# Shaping an antibody interface on a DUF1795 protein

The surface this antibody covers, on a DUF1795 domain-containing protein from Massilia, combines a helix, several strands and their neighbouring loops. It mixes charged side chains with aromatic patches. The binder is an Fv, made of heavy and light variable domains.

Target sequence: MEAKIEFVKNWSDDDMSQLTISSCDGASRFSHEVYVGHEQLRNAVRGLDAFKDDVYGGMYDLRFGTFGPDFAAGAFHARFQFDQHADLLITVHAQSRFVEFPINQVASEITLYLTALPSQLDDFVRALRAVSDGHADSATLDAAGPYF

Starting antibody: VH: EVKLHQSGAELVNPGASVKISCKAPGYSLRYLPMEWVKQRPGHGLEWIGEIVIAYGATNYNEKFKDKATFTADTSSNTAYMQLSSLTSDDSAVYYCAKFDEGYWGQGTTVTVSS VL: DIELTQSPSSMYASLGERVTITCKASQDISNNLNWFQQKPGKSPKTLIYHAKILADGVPSRFSGSGSGQDYSLIISSLEFEDMGIYYCLQEEEKPWTFGGGTKLELK

Structure prediction before any mutation:
Amino acid sequence: MEAKIEFVKNWSDDDMSQLTISSCDGASRFSHEVYVGHEQLRNAVRGLDAFKDDVYGGMYDLRFGTFGPDFAAGAFHARFQFDQHADLLITVHAQSRFVEFPINQVASEITLYLTALPSQLDDFVRALRAVSDGHADSATLDAAGPYF
Amino acid sequence: EVKLHQSGAELVNPGASVKISCKAPGYSLRYLPMEWVKQRPGHGLEWIGEIVIAYGATNYNEKFKDKATFTADTSSNTAYMQLSSLTSDDSAVYYCAKFDEGYWGQGTTVTVSS
Amino acid sequence: DIELTQSPSSMYASLGERVTITCKASQDISNNLNWFQQKPGKSPKTLIYHAKILADGVPSRFSGSGSGQDYSLIISSLEFEDMGIYYCLQEEEKPWTFGGGTKLELK
């Protein structure tokens, strides 16, 4: 199982896109859907692009949706940061949409830890920009996890 | 510039309740958070909380949890905020917004009189 | 809750002047800061996302800078239509919180 984060655009309209985000650390894989406004996605691309140029002080939070414990419709948070050795550290927190389960509303969630090379981030930003521009349907960040 | 449509101004008595509506322009926007914001004259802005219209999912600022109640009508893509037990401190302009999209409503003025 | 302190609370400035408005957070907010402008009688308008990313349609004379706890909104050359109140908002940690605002008045 290869470590990666993959965004796949399921559909879009004039206002937003629905993405399936698959997050894998080499041992666990979590896939869920989020809704992302078009301006939000464009700003995320610009934010990640600026992050790799030192403009933001070496940290960027990529966030979609809203997390519980109050009901939510799918959420994703990836914190990107460079360590002292110029390795990219990525912490992922993802929560699926809440669904009915007998007497409760429930969601699945995961926290994953990944690393990546700066070049892998460059490739991801380029691919995500293509998704944002409507020229592609997917973007993948190849990564490594703490597992073998 | 004004992308969200709110209900009109309200003049209400102390102790009463008021319900403010906010309609999103695109049907699919019901899956994104709708934020509620209070602005008192001469005071800044305060975040009241948020709702996701599609599911009625809510998150409240603790400061407002006993004052505000969010609901939604998914068929009309409309969010509602009810303010209860009104006092003069509740006199304000109330906005709905989608922060990540830069959408703001035109504001709803609530005036609590004696 | 994360507190945002804006400075100054109000100021007068002349057309063409460079204006700087600051926003200081009570803790590191990792550039999760937005700037809004509210012109008299209007609803707020987003100027800047994530400390520095200029929103679509916002004039290039506006810019944002800063990191950690200290952030600034800069207007390189003040124009008449820039009169109003400016707010910062943090989205690092709920509850989301606004700064107290900076009223910008033309001389």
């Amino acid at each position: 199982m290869e470590a990666k984060i993959e965004f796949v655009k399921n559909w879009s309209d004039d206002d937003m896109s629905q993405l399936t985000i698959s997050s894998c650390d080499g041992a666990s894989r979590f896939s869920h859907e989020v809704y992302v406004g078009h301006e939000q996605l464009r700003n995320a691309v610009r934010g990640l692009d600026a992050f790799k140029d030192d403009v933001y002080g070496g940290m960027y939070d990529l966030r979609f949706g809203t997390f519980g414990p109050d009901f939510a419709a799918g959420a994703f948070h990836a914190r990107f940061q460079f360590d002292q050795h110029a390795d990219l550290l990525i912490t992922v927190h993802a929560q699926s949409r809440f669904v009915e389960f007998p007497i409760n509303q429930v969601a699945s969630e995961i926290t994953l830890y990944l690393t990546a090379l700066p070049s892998q981030l460059d490739d991801f930003v380029r691919a995500l920009r293509a998704v944002s521009d409507g020229h592609a349907d997917s973007a993948t960040l190849d990564a490594a996890g703490p597992y073998f | 510039e004004v992308k969200l449509h709110q209900s009109g101004a309200e003049l209400v008595n102390p102790g009463a309740s008021v319900k403010i509506s906010c309609k999103a322009p695109g049907y699919s926007l019901r899956y994104l958070p709708m934020e509620w914001v209070k602005q008192r004259p001469g005071h800044g802005l305060e975040w009241i909380g948020e709702i996701v219209i599609a599911y009625g999912a809510t998150n409240y600022n603790e400061k407002f949890k006993d004052k505000a109640t969010f609901t939604a009508d998914t068929s009309s893509n409309t969010a509602y905020m009810q303010l209860s037990s009104l006092t003069s401190d509740d006199s304000a302009v109330y906005y709905c917004a989608k922060f990540d999209e830069g959408y703001w409503g035109q504001g709803t003025t609530v005036t609590v009189s004696s | 809750d994360i507190e945002l302190t804006q400075s100054p609370s109000s100021m007068y400035a002349s057309l063409g002047e460079r204006v700087t408005i600051t926003c200081k957070a009570s803790q590191d907010i990792s550039n999760n800061l937005n700037w809004f402008q509210q012109k008299p009688g209007k609803s707020p308008k987003t100027l800047i996302y994530h400390a520095k990313i200029l929103a679509d349609g916002v004039p290039s004379r506006f810019s944002g800078s800063g990191s950690g706890q200290d952030y600034s909104l800069i207007i390189s050359s003040l124009e008449f239509e820039d009169m109003g109140i400016y707010y910062c908002l943090q989205e690092e940690e709920k509850p989301w919180t606004f700064g107290g605002g900076t009223k910008l008045e033309l001389k």

Numbering is sequential along each chain and follows no antibody convention. The heavy chain lies over target Met16, Tyr35, Gln40 and Phe71, while the light chain covers target Arg46, Tyr60, Asp61 and Arg63. The structures and binding effects described here may be plausible, but all are computed, not measured.

Each mutant is built on, and compared with, the current lead, initially the starting antibody.

## 1. Heavy Y31F

Heavy Tyr31, in CDR-H1, rests against target Tyr35. Removing its hydroxyl is predicted to be advantageous, and this mutant becomes the current lead. Heavy Phe31 keeps that contact and adds target Met16, suggesting that a less polar ring suits this hydrophobic patch.

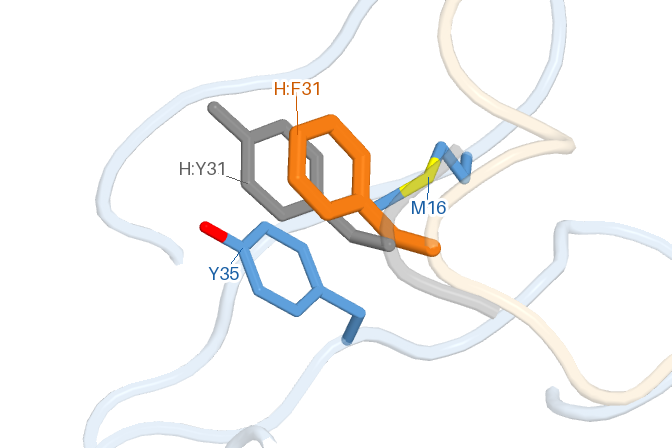
Heavy Y31F beside target Met16 and Tyr35, with the old side chain gray, the new one orange and target residues blue. These views use one predicted model apiece and draw its polar contacts as dashes; the description keeps to bonds found in a majority of the models.

## 2. Heavy D100A

In CDR-H3, heavy Asp100 lies against target Gln40 and hydrogen-bonds to it. The alanine mutant is a far poorer predicted binder. It cannot be placed reliably on the target, perhaps because a methyl group cannot replace the carboxylate's polar interaction.

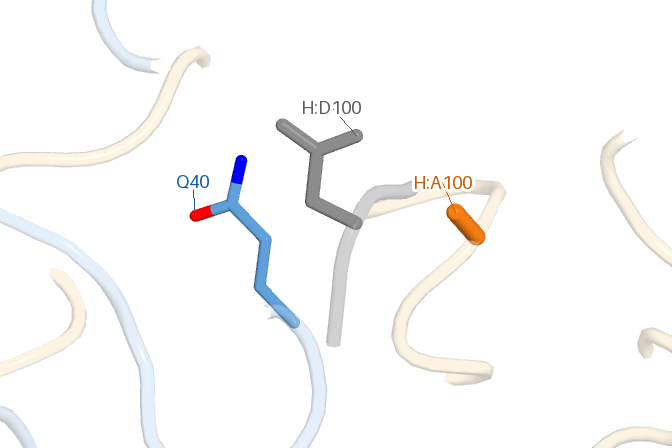
Heavy D100A laid onto the earlier design's pose, with target Gln40.

## 3. Light N32Y

Light Asn32, in CDR-L1, hydrogen-bonds to target Asp61. Tyrosine here is predicted to be severely damaging. No dependable binding arrangement emerges; the large ring may crowd a site that accommodates a short amide.

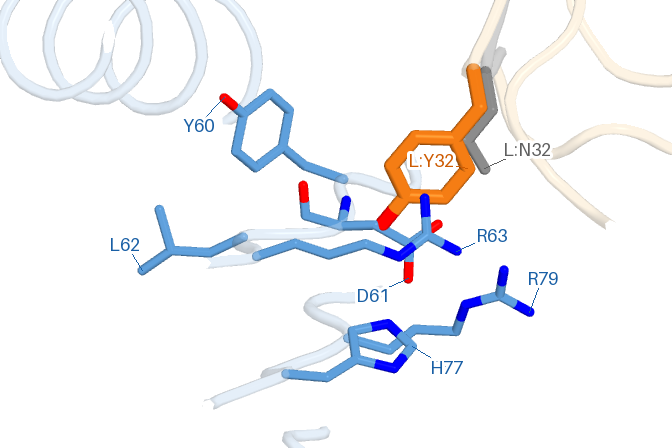
Light N32Y laid onto the earlier design's pose, near target Tyr60, Asp61, Arg63 and Arg79.

## 4. Light Y49T/D56Q

Light Tyr49, a framework residue, touches target Asn43, while light Asp56 in CDR-L2 forms a salt bridge with target Arg46. Replacing both gives a much poorer predicted binder, whose position is uncertain. Losing the ring, the charge or both could loosen the hold on the helix.

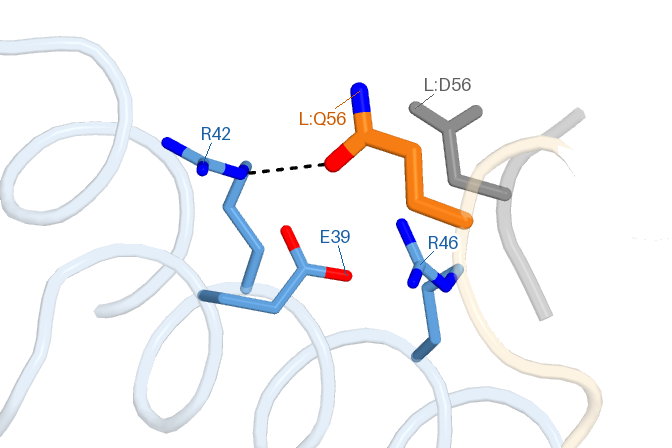
Light D56Q with target Glu39, Arg42 and Arg46.

## 5. Light E92D

Light Glu92, in CDR-L3, pairs with target Arg79 but sits near the like charge of target Asp61. Shortening it is predicted to be highly damaging. Light Asp92 bridges to target Arg63 instead, and heavy Asn59 gains contact with target Asp70. Since the charge is unchanged, reach probably matters for an acid here.

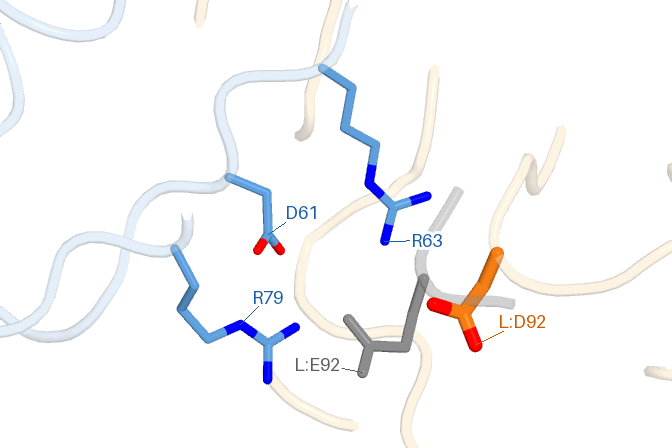
Light E92D among target Asp61, Arg63 and Arg79.

## 6. Heavy F31L/E101Q

Heavy Phe31 contacts target Met16 and Tyr35. Heavy Glu101, in CDR-H3, touches target Gly37 and Glu39 and hydrogen-bonds to the backbone of target Glu39 and Gln40. This mutant is a far poorer predicted binder, with no trustworthy placement. A carboxylate suits the exposed backbone amides at the start of a helix, so neutralizing it may hurt, as may losing the ring.

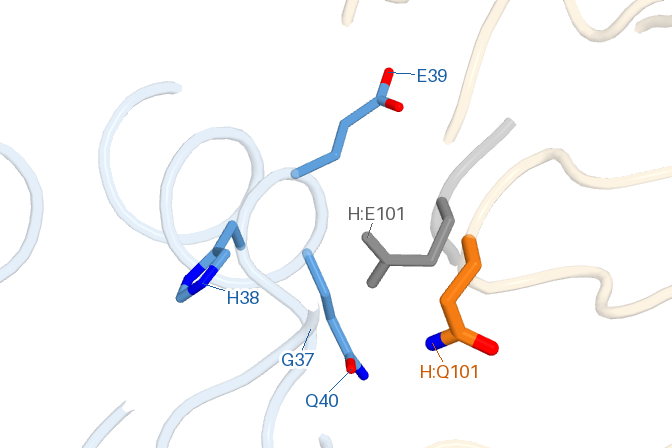
Heavy E101Q beside target Gly37, His38, Glu39 and Gln40.

## 7. Light E92N

A neutral amide replaces light Glu92, the partner of target Arg79 and neighbour of target Asp61. The substitution is predicted to be damaging. Light Asn92 only grazes target Arg63, so relieving the repulsion apparently does not by itself repay the lost salt bridge.

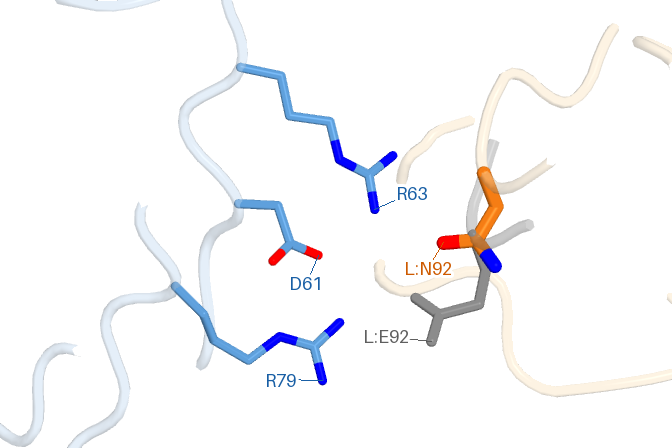
Light E92N with target Asp61, Arg63 and Arg79.

## 8. Heavy I53M and light I53V/K94Q

Heavy Ile53 (CDR-H2) has no consistent target contact, light Ile53 (CDR-L2) lies on target Arg46 and Gly47, and light Lys94 (CDR-L3) brushes target Thr66. Together, the substitutions are predicted to be strongly damaging.

Light Val53 touches target Asn43 and Arg46, while the other new residues find no lasting partner. Heavy Glu101 loses its contacts with target Gly37 and Glu39, a possible cause that cannot be traced to one substitution.

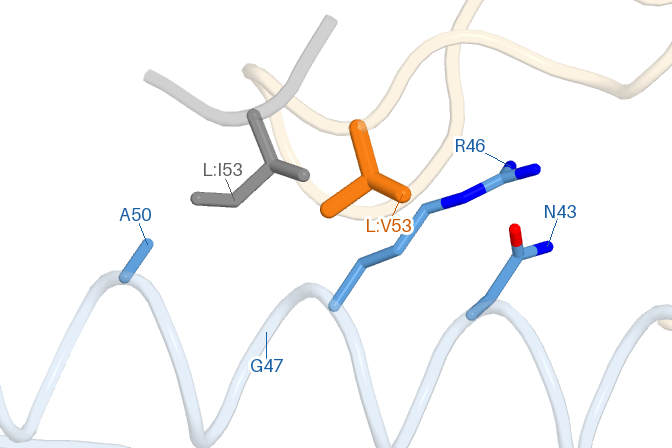
Light I53V near target Asn43, Arg46, Gly47 and Ala50.

## 9. Heavy L29K/E101S and light K52N

Heavy Leu29 (CDR-H1) touches target Asp15, heavy Glu101 holds the start of the helix, and light Lys52 (CDR-L2) has no regular partner. Changing all three yields a much poorer predicted binder whose orientation is unresolved. Serine may be too short to reach the helix backbone, though its effect is not isolated.

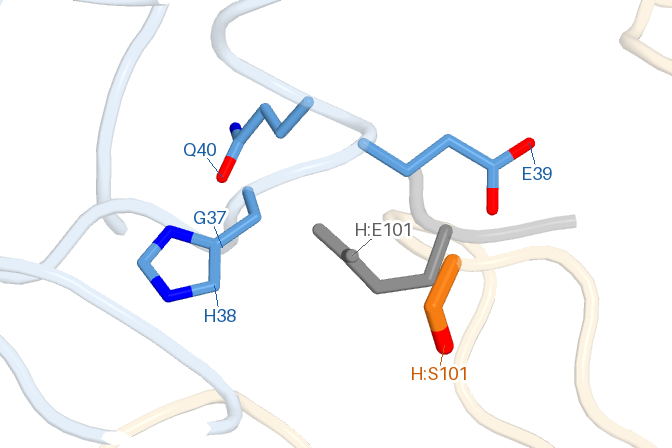
Heavy E101S beside target Gly37, His38, Glu39 and Gln40.

## 10. Heavy Y55A and light L54Y

Heavy Tyr55 (CDR-H2) leans on target Phe71 and Ala73, and light Leu54 (CDR-L2) makes a backbone hydrogen bond to target Arg46. The paired substitutions are predicted to be very damaging. The modelled complex is unreliable, but removing aromatic packing and adding bulk near the helix are both possible causes.

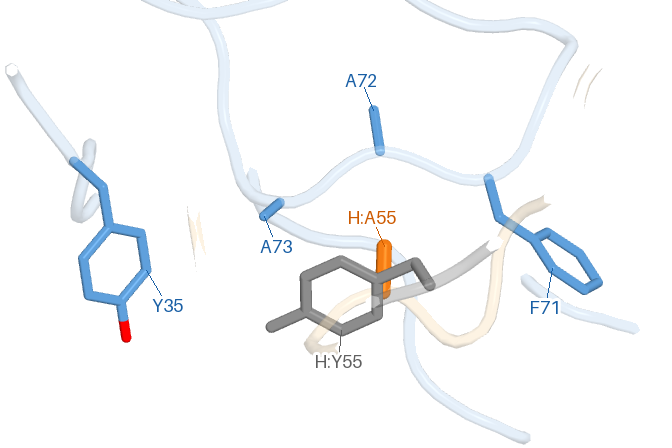
Heavy Y55A with target Tyr35, Phe71, Ala72 and Ala73.

## 11. Heavy Y55D and light N32D

Aspartates replace heavy Tyr55, on target Phe71 and Ala73, and light Asn32, bonded to target Asp61. The result is a far poorer predicted binder.

Light Asp32 gains a salt bridge with target Arg63, but heavy Asp55 merely skims target Phe71 and Ala72, and CDR-H3 loses contacts around the start of the helix. These losses seem to outweigh the new ion pair.

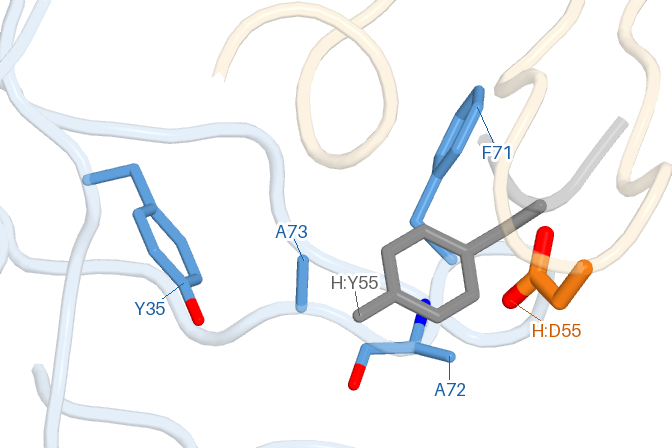
Heavy Y55D with target Tyr35, Phe71, Ala72 and Ala73.

## 12. Heavy L29G

Glycine removes the side chain of heavy Leu29, which touches target Asp15. This is predicted to be severely damaging. Heavy Gly29 scarcely meets target Asp15 and Met16, and heavy Glu101 loses both hydrogen bonds to the helix backbone. Leucine may therefore support a loop shape that seats the heavy chain.

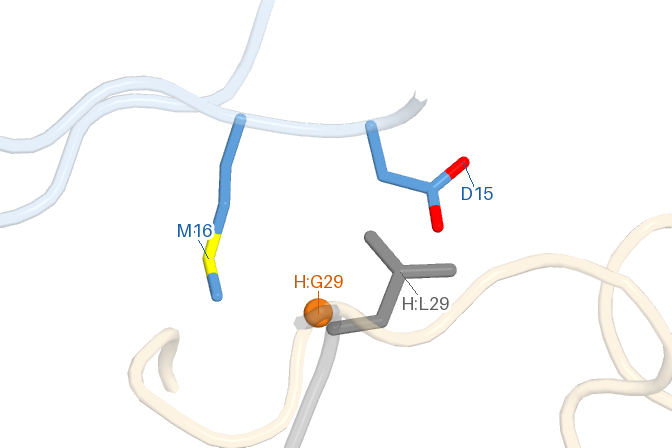
Heavy L29G beside target Asp15 and Met16.

## 13. Heavy Y55E and light K94G

Heavy Tyr55 covers target Phe71 and Ala73, whereas light Lys94 only just reaches target Thr66. Their replacement produces a much poorer predicted binder with no convincing docked position. A charge probably suits the nonpolar patch badly, and glycine may also loosen CDR-L3.

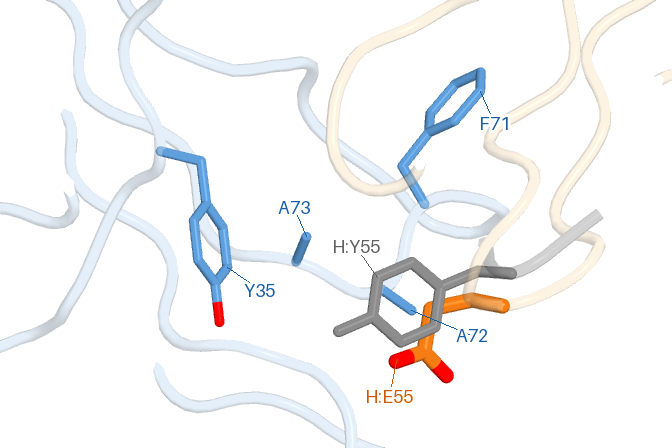
Heavy Y55E with target Tyr35, Phe71, Ala72 and Ala73.

## 14. Heavy V52E/A57I and light I53V

In CDR-H2, heavy Val52 lacks a stable contact and heavy Ala57 touches target Phe71. Light Ile53 meets target Arg46 and Gly47. The combination is predicted to be highly damaging.

Heavy Glu52 now meets target Phe71, heavy Ile57 meets target Asp70, and light Val53 keeps the old contacts. Heavy Glu101 loses its bonds to the helix backbone, suggesting that a bulkier CDR-H2 shifts the heavy chain.

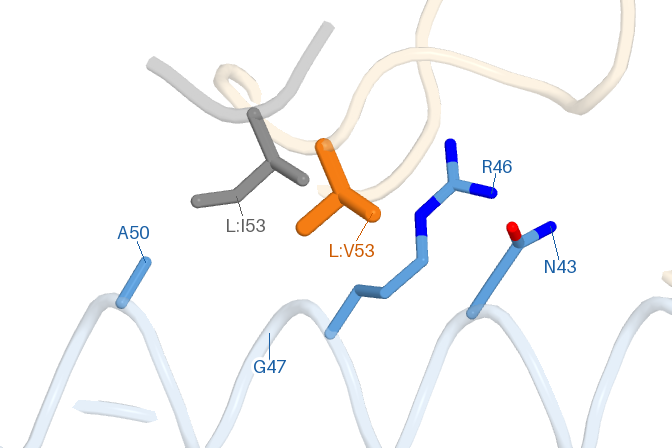
Light I53V with target Asn43, Arg46, Gly47 and Ala50.

## 15. Heavy P33E and light I53V

Heavy Pro33, in CDR-H1, grazes target Thr66, and light Ile53 rests on target Arg46 and Gly47. This mutant is a better predicted binder, and both substitutions join heavy Y31F in the current lead.

Heavy Glu33 hydrogen-bonds to the backbone and side chain of target Thr66. Light Val53 retains both helix contacts, and light Lys52 gains a salt bridge with target Asp54. The carboxylate's new bonds offer a likely explanation, although neither substitution is tested alone.

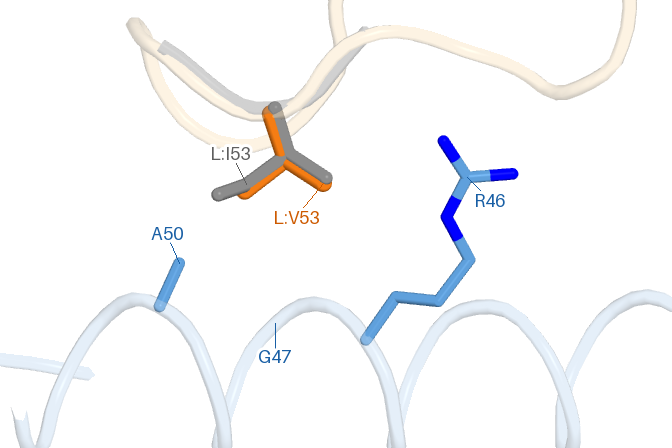
Light I53V beside target Arg46, Gly47 and Ala50.

## 16. Light N31W/L33F/E92G

In CDR-L1, light Asn31 brushes target Gly57 and Met59, and light Leu33 has no persistent contact. Light Glu92, near target Asp61, bridges to target Arg79 and makes a backbone hydrogen bond to target Arg63. The three substitutions together are predicted to be advantageous and enter the current lead.

Light Trp31 nestles against target Ala50, Phe51, Asp54, Gly57 and Tyr60, hydrogen-bonding to the backbone of target Gly57 and Met59. Light Phe33 remains unengaged, and light Gly92 keeps only the backbone bond. Light Ser30 replaces light Asn32 in bonding to target Asp61. The broad indole packing and reduced repulsion may offset the lost salt bridge, but the contributions cannot be separated.

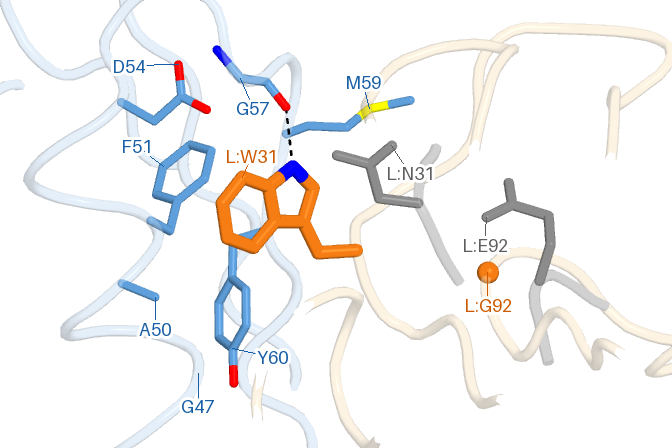
Light N31W/E92G, with target residues including Ala50, Phe51, Asp54, Gly57, Met59 and Tyr60.

## 17. Light S30V/Y49S

Light Ser30, in CDR-L1, touches target Met59 and hydrogen-bonds to target Asp61; light Tyr49 lies against target Asn43. Substituting both makes a far poorer predicted binder.

Light Val30 forms a backbone hydrogen bond to target Arg79, and light Ser49 hardly reaches target Asn43. Light Trp31 leaves target Ala50 and meets target Arg63, Phe67 and His77, suggesting that the antibody slips without the hydroxyl, the ring or both.

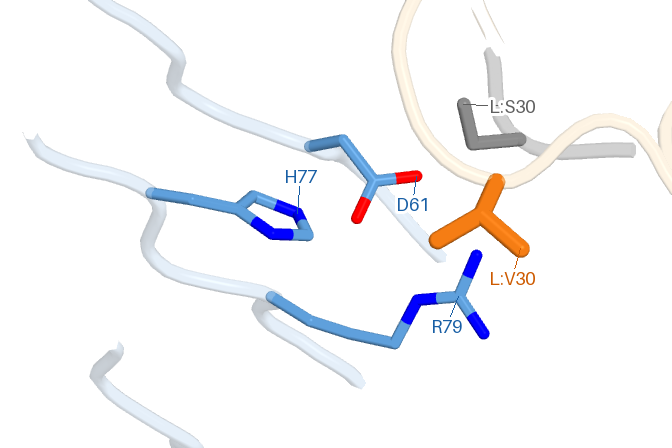
Light S30V with the old binder laid onto the new pose, near target Asp61, His77 and Arg79.

## What the target wants

The overall best design is mutant 16, carrying heavy Y31F/P33E and light N31W/L33F/I53V/E92G. It is a far better predicted binder than the starting antibody, and its interface is modelled with confidence.

Final sequence: VH: EVKLHQSGAELVNPGASVKISCKAPGYSLRFLEMEWVKQRPGHGLEWIGEIVIAYGATNYNEKFKDKATFTADTSSNTAYMQLSSLTSDDSAVYYCAKFDEGYWGQGTTVTVSS VL: DIELTQSPSSMYASLGERVTITCKASQDISWNFNWFQQKPGKSPKTLIYHAKVLADGVPSRFSGSGSGQDYSLIISSLEFEDMGIYYCLQEGEKPWTFGGGTKLELK

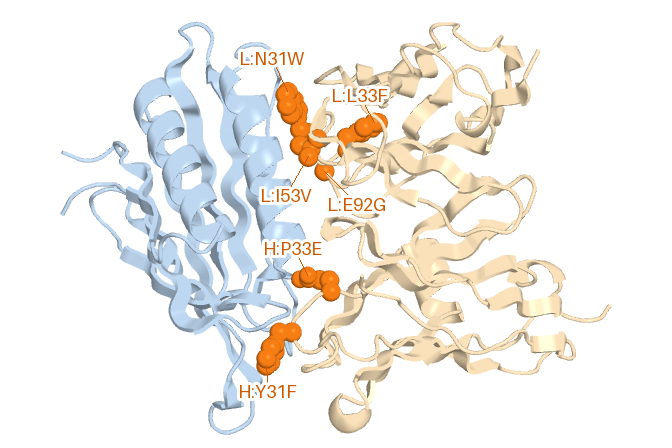
The whole final complex, with the target pale blue, the antibody pale orange and side chains that differ from the start as orange spheres.

On the heavy chain, the predictions favor Phe31 against target Met16 and Tyr35, leucine at 29, and aspartate at 100 beside target Gln40. Evidence from combined substitutions also points to glutamates at heavy 33 and 101, facing target Thr66 and the start of the helix, and to an aromatic heavy 55 and a small heavy 57 by the target's Phe71 loop.

On the light chain, again from combinations, they favor tryptophan at 31 beside target Phe51 and Tyr60, a small hydrogen-bonding residue at 30, and an aromatic 49 and acidic 56 along the helix.

The predictions argue against bulk at light 32, acids at heavy 55, enlarging heavy 52 and 57 together, and removing the CDR-H3 acids. At light 92, aspartate and asparagine are disfavored, while glycine is accommodated in the one setting tested, alongside light Trp31 and Phe33.